The target was ribonuclease VapC from Actinomycetota, a member of a toxin family found in bacterial toxin–antitoxin systems. Its site was a mostly helical surface, where a hydrophobic patch lay beside a row of acidic side chains and a helix end carrying two arginines.

Target sequence: MTIVLDSWAVLRYLENTEPAATLVADLLDDDRPLMSWINLGEVHYVVRRAHGEDDAMETVRDLRDLIDVRLPDERLVLDAARLKADHPMAYADAFGAALAVAEHATLWTGDPELLVDGSLWRWQDLRHQS

Starting antibody Fv: VH: QVQLVQSGAEVKKPGASVKVSCKASGYTHKFYKIHWVRQAPGQGLEWIGYIRILSGDTYYNQKFKNRVTMTRDTSTSTAYMELSRLRSEDTAVYYCARYLWGPGGGPKTPFIWGQGTTLTVSS VL: DIQMTQSPSSLSASVGDRVTITCKASQSLIFSEFNLLNWYQQKPGKAPKLLIYAASNLQSGVPSRFSGSGSGTDFTLTISPVQAEDFATYYCQQSRSYPLTFGAGTKLELK

This is the structural model for those sequences.
């Protein structure tokens, strides 16, 4: 089963916020999930603001060793734009959803904007486990 | 809860080396730094450097860089600090410390401190 | 390197007094919108205990008689009123740049 992480999931992992932190940690021990570079960019600027540029770049480098980070091509950009047009979400969130659709994967997130019943993307809510 | 637990007290002769350990618990990830700070008897606090746990990258205070070596074991979340060519003025309590990590953490937040390791360097 | 100049090195006070400790940085401690200056209390044989972070934020569980102020290079810790348990050594510490540096400390003694 292929899994896509968004910035929400990665930030909860880095914050040590449960239940997401343990769920993501267990995934990263056993697998190499996907993530859009757009969503890794969000992790960068959040970490940069909190910890500075050096820590942000170190974090990006370390996450790239654990996660298969994908640059969106033109088709993925337009797919994300269509999702943004059809759903009340940030454009960056739409890239995680679009990647999940393209890869026939499940998006792991706890962002309510992405937890949409009947959506084109499959999702797993990381706010609840066990 | 995040905790830092250090190895026990050491007594060494001048010219020897010491290796102090610091085990971190309460985090599920390795994306943090362990800092080392010492305090000689009756003196203030002096920062020695840090090691980044996942990568092993280090940054040393220039005062110590020729005598200090920091290493880590990622499988046990343990950092080590080795100080060589010990002198009597290296007698101090050695603390490990870290910032909380995450969007609300980092340099804007306090250190979480270990309990300290007493080093005595005497003839 | 950012030098931290802390004054006075010691002071005597009675319970009930207002005391002020100052800390001056050789360079600005501003990062984004924050002043990266912390205040610690240390009693003999113990690790330092945080009182104030980011210049003016009171750490959870620290009494409101402690307060921090200042910006840029000039910072102040105020204790008012001093209590019996406040006799200790106080350190400022900057986290703006490496190497991290501490003030030399201020010993608050019972008069």

Every structure and every effect on binding described here was predicted by computation, and none was measured. Residues are numbered sequentially along each chain, without an antibody numbering scheme. Each variant was compared with the parent sequence, meaning the best design up to that point.

The first variant combined heavy-chain p.Lys108Tyr in CDR-H3 with light-chain p.Phe31Leu and p.Ser32Tyr in CDR-L1. The lysine had rested against the target's Ala50 and the phenylalanine against its Gly52, while the serine had no steady partner. The variant was superior by the score and became the parent sequence. Heavy-chain Tyr108 now met the target's His51, light-chain Leu31 spread across its Arg49, His51 and Gly52, and light-chain Tyr32 lay against its Arg48 and Arg49, hydrogen-bonding to the former. Tyrosine suits arginine because it offers both a flat face and a hydroxyl, although no single replacement could be credited.

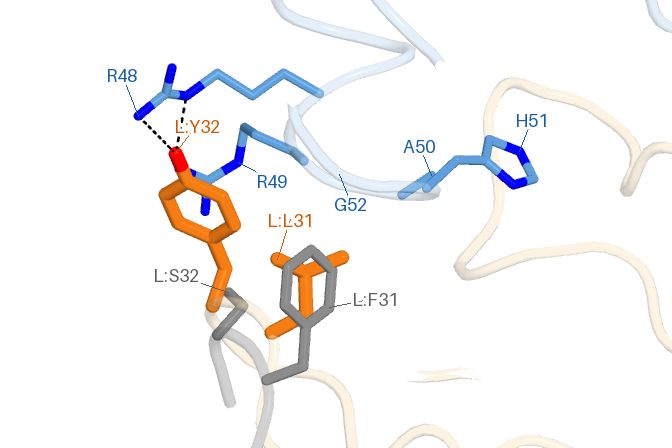
Light-chain p.Phe31Leu and p.Ser32Tyr beside target residues Arg48 to Gly52, with old side chains in gray, new ones in orange and the target in blue. Only one of the repeated predictions is pictured each time, with dashes for its possible hydrogen bonds; the description keeps to bonds found in a majority of the models.

Light-chain p.Leu36Pro changed a CDR-L1 residue that had only grazed the target's Ala50. By the score, this variant was inferior. Proline made no steady contact, and hydrogen bonds from the backbones of heavy-chain Thr28 and Gly104 to the target's Asn16 and Glu15 disappeared. Because proline restricts the backbone and lacks an amide hydrogen, it may have disturbed how the loops were seated.

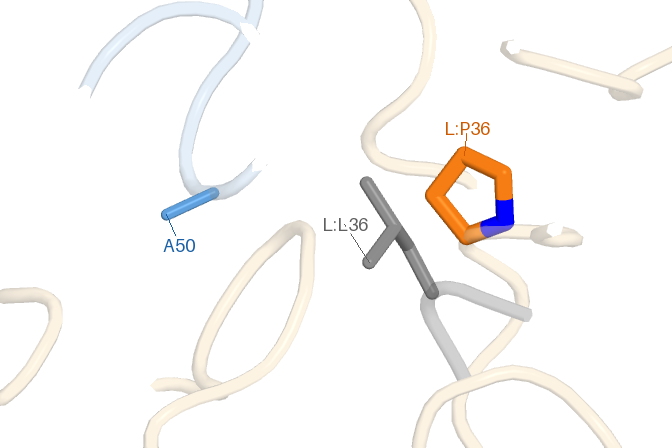
Light-chain p.Leu36Pro beside the target's Ala50.

Heavy-chain p.Phe31Ile altered CDR-H1 where the phenylalanine had sat against the target's Tyr13, Leu14, Asp62 and Leu63. The result was far superior by the score and was carried forward. Isoleucine kept those partners and also reached the target's Leu66, while light-chain Leu31 picked up its Ala50. A compact, branched side chain probably fitted this leucine-rich patch more comfortably than a broad, rigid ring.

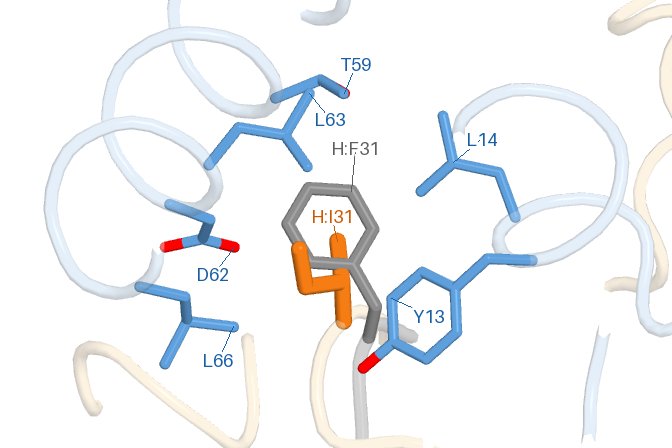
Heavy-chain p.Phe31Ile among the target's Tyr13, Leu14, Thr59, Asp62, Leu63 and Leu66.

The next variant paired heavy-chain p.His29Asn in CDR-H1 with light-chain p.Tyr32Ser. The histidine had touched the target's Tyr13 and Asn16, and the tyrosine its Arg48 and Arg49. The score was essentially unchanged, so the parent sequence stayed. Asparagine hydrogen-bonded to the target's backbone at Tyr13, and serine did likewise at Arg49. These small polar residues may have recovered through hydrogen bonds what they gave up in surface contact.

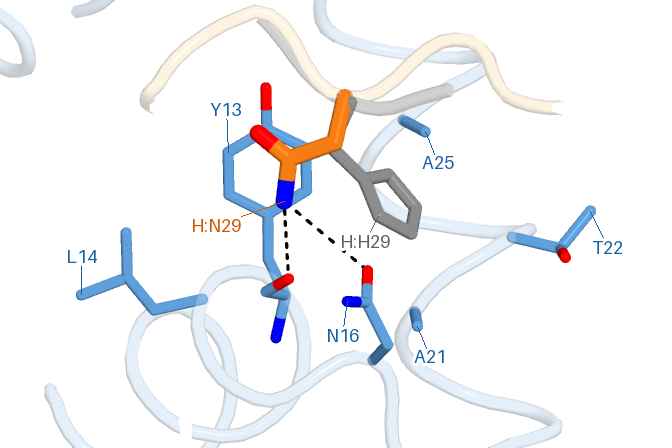
Heavy-chain p.His29Asn near the target's Tyr13, Leu14 and Asn16.

Heavy-chain p.Ile31Val and p.Gly102Arg came with light-chain p.Glu33Asp. The isoleucine had filled the hydrophobic patch, the CDR-H3 glycine had brushed the target's Glu15, and the glutamate had formed a salt bridge with its Arg49. This variant scored about level with the parent sequence and was not kept. Valine retained the target's Tyr13, Leu14 and Asp62, arginine scarcely met its Glu15, and the shorter aspartate lost the bridge. Valine's branched, nonpolar shape seemed an adequate substitute despite its shorter reach.

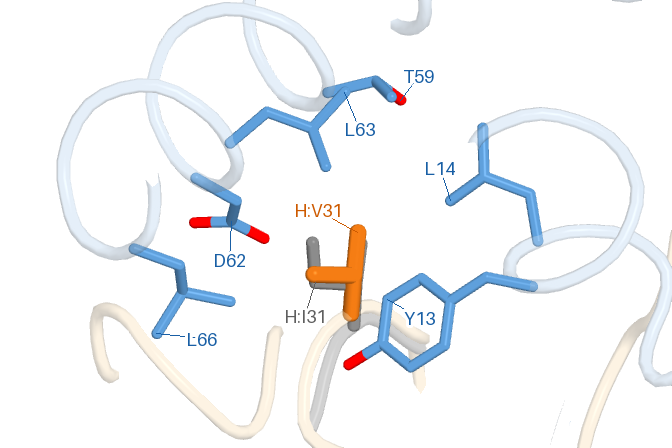
Heavy-chain p.Ile31Val facing the target's Tyr13, Leu14, Asp62, Leu63 and Leu66.

Heavy-chain p.Ile31His and p.Tyr108Lys were tried together. The isoleucine's partners had included the target's Tyr13, Leu63 and Leu66, while the tyrosine had leaned on its His51 and hydrogen-bonded to its Asp55. The pair proved far inferior by the score. Histidine gained a hydrogen bond to the target's Asp62 but lost those hydrophobic partners, whereas lysine stayed against its His51 and made a salt bridge with its Asp55. A polar ring in a greasy patch was the likelier cause, though neither replacement was isolated.

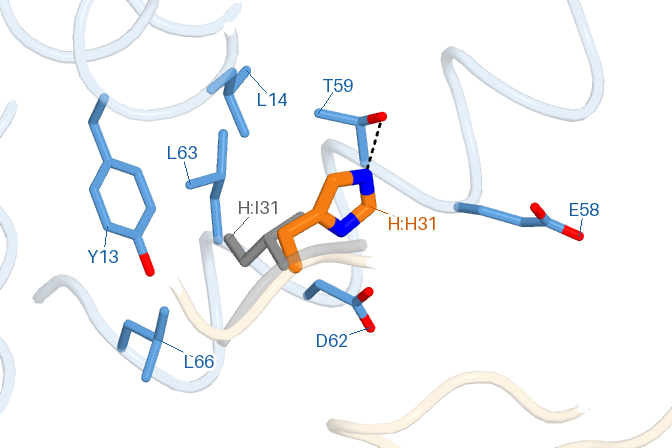
Heavy-chain p.Ile31His with the target's Tyr13, Leu14, Thr59, Asp62, Leu63 and Leu66.

Another variant joined heavy-chain p.Pro103Tyr to light-chain p.Tyr32Glu. The CDR-H3 proline had made only glancing contact with the target's Glu15, and the light-chain tyrosine had engaged its Arg48 and Arg49. The score placed this variant as inferior. The new heavy-chain tyrosine found no steady partner, and the glutamate touched the target's Arg49 without forming a salt bridge. Opposite charges therefore did not guarantee pairing, and either the lost contact with the target's Arg48 or a change in loop shape could have been responsible.

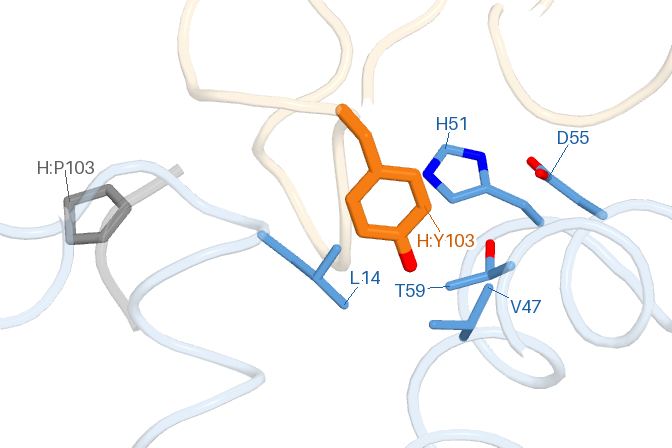
Heavy-chain p.Pro103Tyr, with the old binder laid onto the new pose, near the target's Leu14, Val47, His51, Asp55 and Thr59.

Heavy-chain p.Lys30Trp and p.Ile31Tyr changed adjacent CDR-H1 positions. The lysine had paired with the target's Asp29 and made a backbone hydrogen bond to its Tyr13, next to the isoleucine in the hydrophobic patch. This variant was far inferior by the score. It could not be placed reliably on the target, so its contacts were unknown. Two bulky rings may have crowded the site, and tryptophan could not supply the lysine's charge.

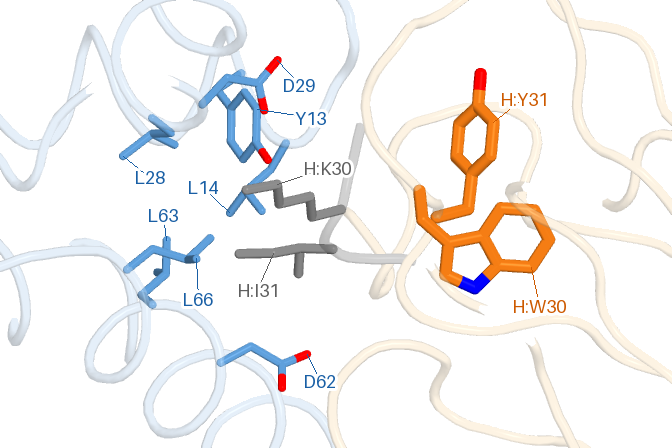
Heavy-chain p.Lys30Trp and p.Ile31Tyr, laid onto the earlier design's pose, by the target's Tyr13, Leu14, Leu28, Asp29, Leu63 and Leu66.

Heavy-chain p.His29Asn was then tested alone, replacing the ring that lay against the target's Tyr13 and Asn16. It was comparable by the score and was not retained. Asparagine again touched the target's Tyr13 and hydrogen-bonded to its backbone, while the contact with Asn16 lapsed. The exchange appeared to be an even one.

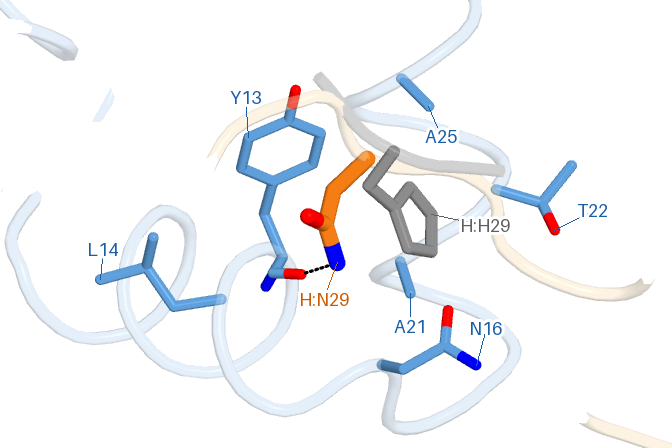
Heavy-chain p.His29Asn alongside the target's Tyr13, Asn16, Ala21, Thr22 and Ala25.

Heavy-chain p.Tyr108Ala removed the side chain that had contacted the target's His51 and hydrogen-bonded to its Asp55. The score hardly moved, and the parent sequence stood. Alanine only skimmed the target's His51, so the tyrosine's contacts seemed dispensable here. That cast further suspicion on the histidine in the earlier pairing of heavy-chain p.Ile31His and p.Tyr108Lys.

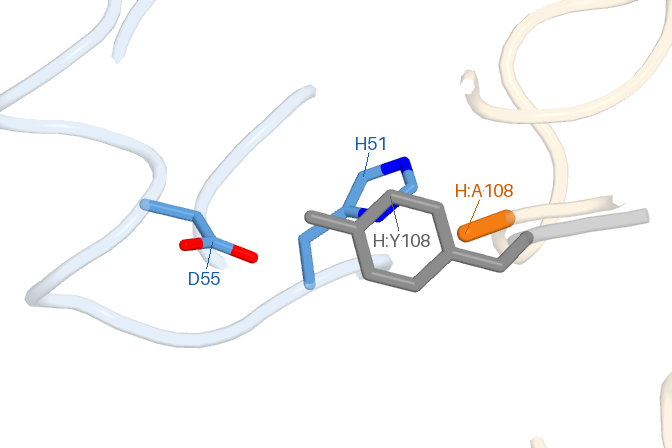
Heavy-chain p.Tyr108Ala opposite the target's His51 and Asp55.

Light-chain p.Leu36Ile revisited the leucine at the edge of the target's Ala50. This variant was on a par with the parent sequence, which remained in place. Isoleucine had no steady contact, and nearby light-chain residues lost some packing against the target's Arg49 and Ala50. Set beside the proline result, this suggested that the position mattered more for loop structure than for touching the target.

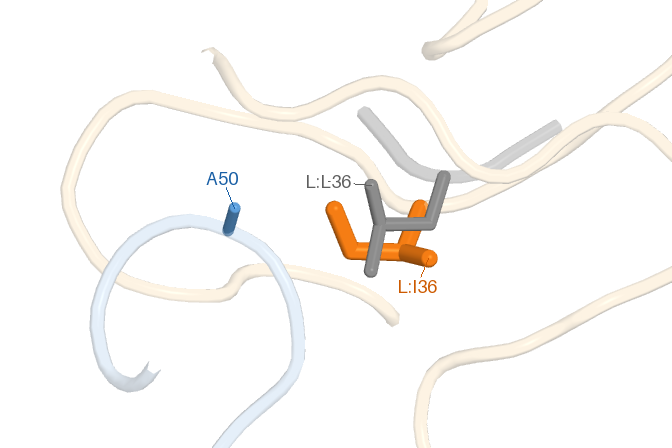
Light-chain p.Leu36Ile next to the target's Ala50.

Heavy-chain p.Arg52Phe in CDR-H2 was combined with light-chain p.Tyr32Asn. The arginine had formed salt bridges with the target's Glu58 and Asp62, and the tyrosine had lain along its Arg48 and Arg49. The combination was inferior by the score. Phenylalanine still touched the target's Glu58 but made neither bridge, and heavy-chain Tyr50 lost its hydrogen bond to that glutamate. Asparagine bonded to the target's backbone at Arg49, much as serine had in a tolerated variant, so the missing positive charge was the more plausible cause.

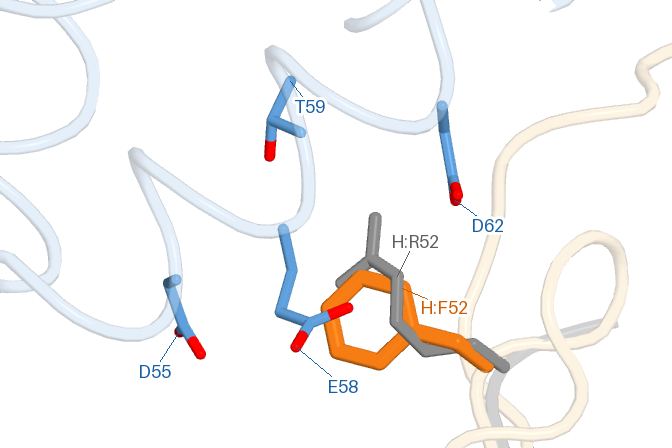
Heavy-chain p.Arg52Phe against the target's Asp55, Glu58, Thr59 and Asp62.

Heavy-chain p.Gly106Trp and p.Pro107Thr accompanied light-chain p.Phe34Leu. Both CDR-H3 residues had lightly brushed the target's Ala50 and His51, while the phenylalanine had covered its Arg49 and Ala50. The score showed no real difference, and none was adopted. Tryptophan just reached the target's Glu15, threonine had no steady partner, and leucine kept only its Ala50. This stretch of CDR-H3 probably had room for bulk without gaining anything from it.

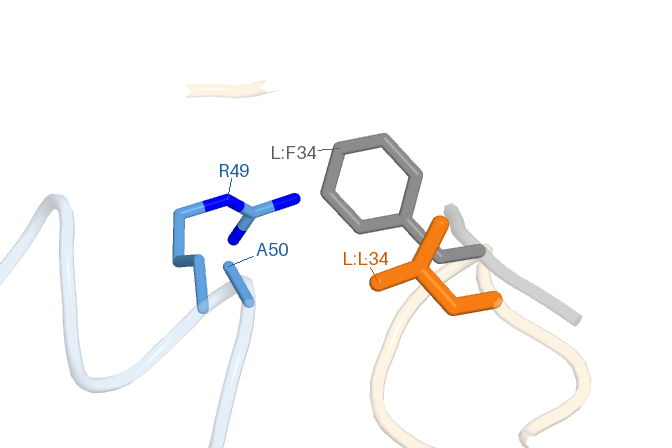
Light-chain p.Phe34Leu beside the target's Arg49 and Ala50.

Heavy-chain p.Lys33Val and p.Gly106Asn replaced a CDR-H1 lysine that had paired with the target's Asp55 and the glycine near its Ala50 and His51. The variant was roughly equivalent by the score and was set aside. Valine lost the salt bridge and asparagine remained marginal, while heavy-chain Lys30 added contacts with the target's Leu28 backbone and Asp29. Either the bridge contributed little or those additions offset its loss.

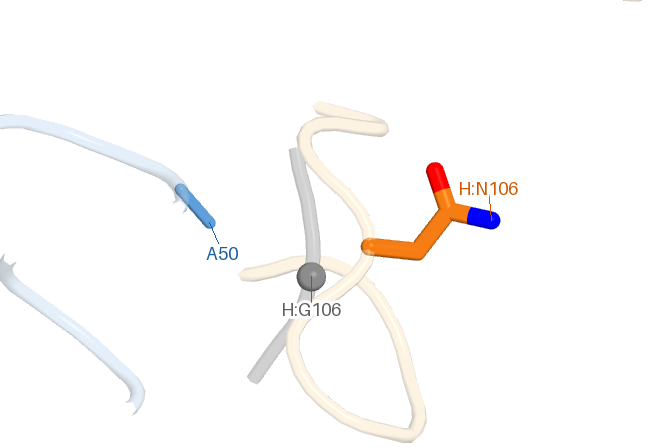
Heavy-chain p.Gly106Asn near the target's Ala50.

Heavy-chain p.Tyr27Leu and p.Tyr50Arg were combined with light-chain p.Tyr98Val in CDR-L3. These tyrosines had, respectively, touched the target's Thr22, hydrogen-bonded to its Glu58 and grazed its Asp55. The result scored about the same, leaving the parent sequence unchanged. Leucine met the target's Asn16, arginine formed a salt bridge with its Glu58, and valine made no steady contact. Heavy-chain Arg52 also gained a bridge to the target's Asp55. Extra ion pairs brought no evident net benefit, perhaps because charges must shed water to pair.

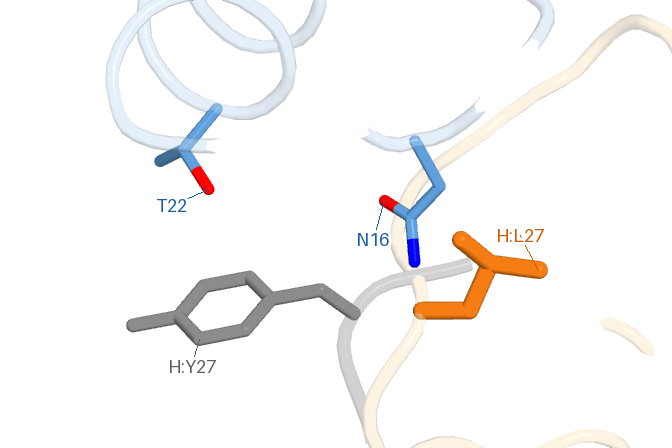
Heavy-chain p.Tyr27Leu with the target's Asn16 and Thr22.

Heavy-chain p.His29Asn was also paired with heavy-chain p.Pro110Gly. The histidine had lain against the target's Tyr13 and Asn16, while the CDR-H3 proline had no steady contact. This variant was superior by the score and became the parent sequence. Asparagine made its familiar bond to the target's Tyr13 backbone, and glycine stayed out of contact. Heavy-chain Arg52 gained a bridge to the target's Asp55, but that had also appeared in variants that scored level. Since asparagine alone had been neutral, the gain pointed to glycine or to the combination. The contacts did not explain it, although a more flexible loop base was one possibility.

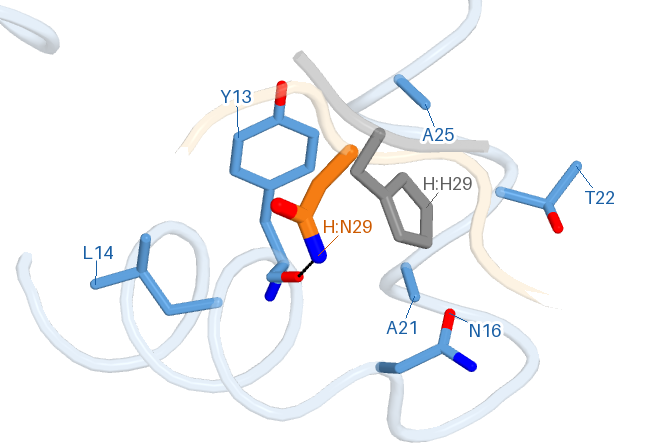
Heavy-chain p.His29Asn among the target's Tyr13, Leu14, Asn16 and Thr22.

That variant was the best overall, far superior to the start by the score and with a confidently predicted interface. It carried heavy-chain p.His29Asn, p.Phe31Ile, p.Lys108Tyr and p.Pro110Gly, plus light-chain p.Phe31Leu and p.Ser32Tyr.

Final sequence: VH: QVQLVQSGAEVKKPGASVKVSCKASGYTNKIYKIHWVRQAPGQGLEWIGYIRILSGDTYYNQKFKNRVTMTRDTSTSTAYMELSRLRSEDTAVYYCARYLWGPGGGPYTGFIWGQGTTLTVSS VL: DIQMTQSPSSLSASVGDRVTITCKASQSLILYEFNLLNWYQQKPGKAPKLLIYAASNLQSGVPSRFSGSGSGTDFTLTISPVQAEDFATYYCQQSRSYPLTFGAGTKLELK

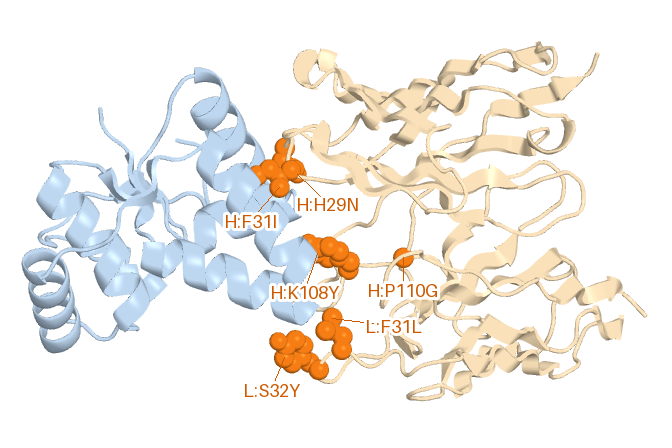
The whole final complex, with the target in pale blue, the binder in pale orange and side chains that differ from the start as orange spheres.

The predictions most clearly favored a branched aliphatic residue at heavy-chain position 31, facing the target's Tyr13, Leu14, Leu63 and Leu66. Isoleucine served well and valine was tolerated, whereas variants with a ring there fared much worse. They also appeared to favor a positive charge at heavy-chain position 52, opposite the target's Glu58 and Asp62. Heavy-chain Lys30 paired with the target's Asp29, and heavy-chain Trp101 and Leu54 added packing near the patch, though none of these was tested alone. On the light chain, the favored design placed Leu31 against the target's His51 and Gly52 and Tyr32 along its arginines, where serine was also tolerated. Heavy-chain Gly110 was favored together with heavy-chain Asn29, while heavy-chain positions 33, 106 and 108 accepted quite different side chains. The predictions argued against bulky or polar rings in the hydrophobic patch, removing the arginine that faced the acidic helix, and proline at light-chain position 36.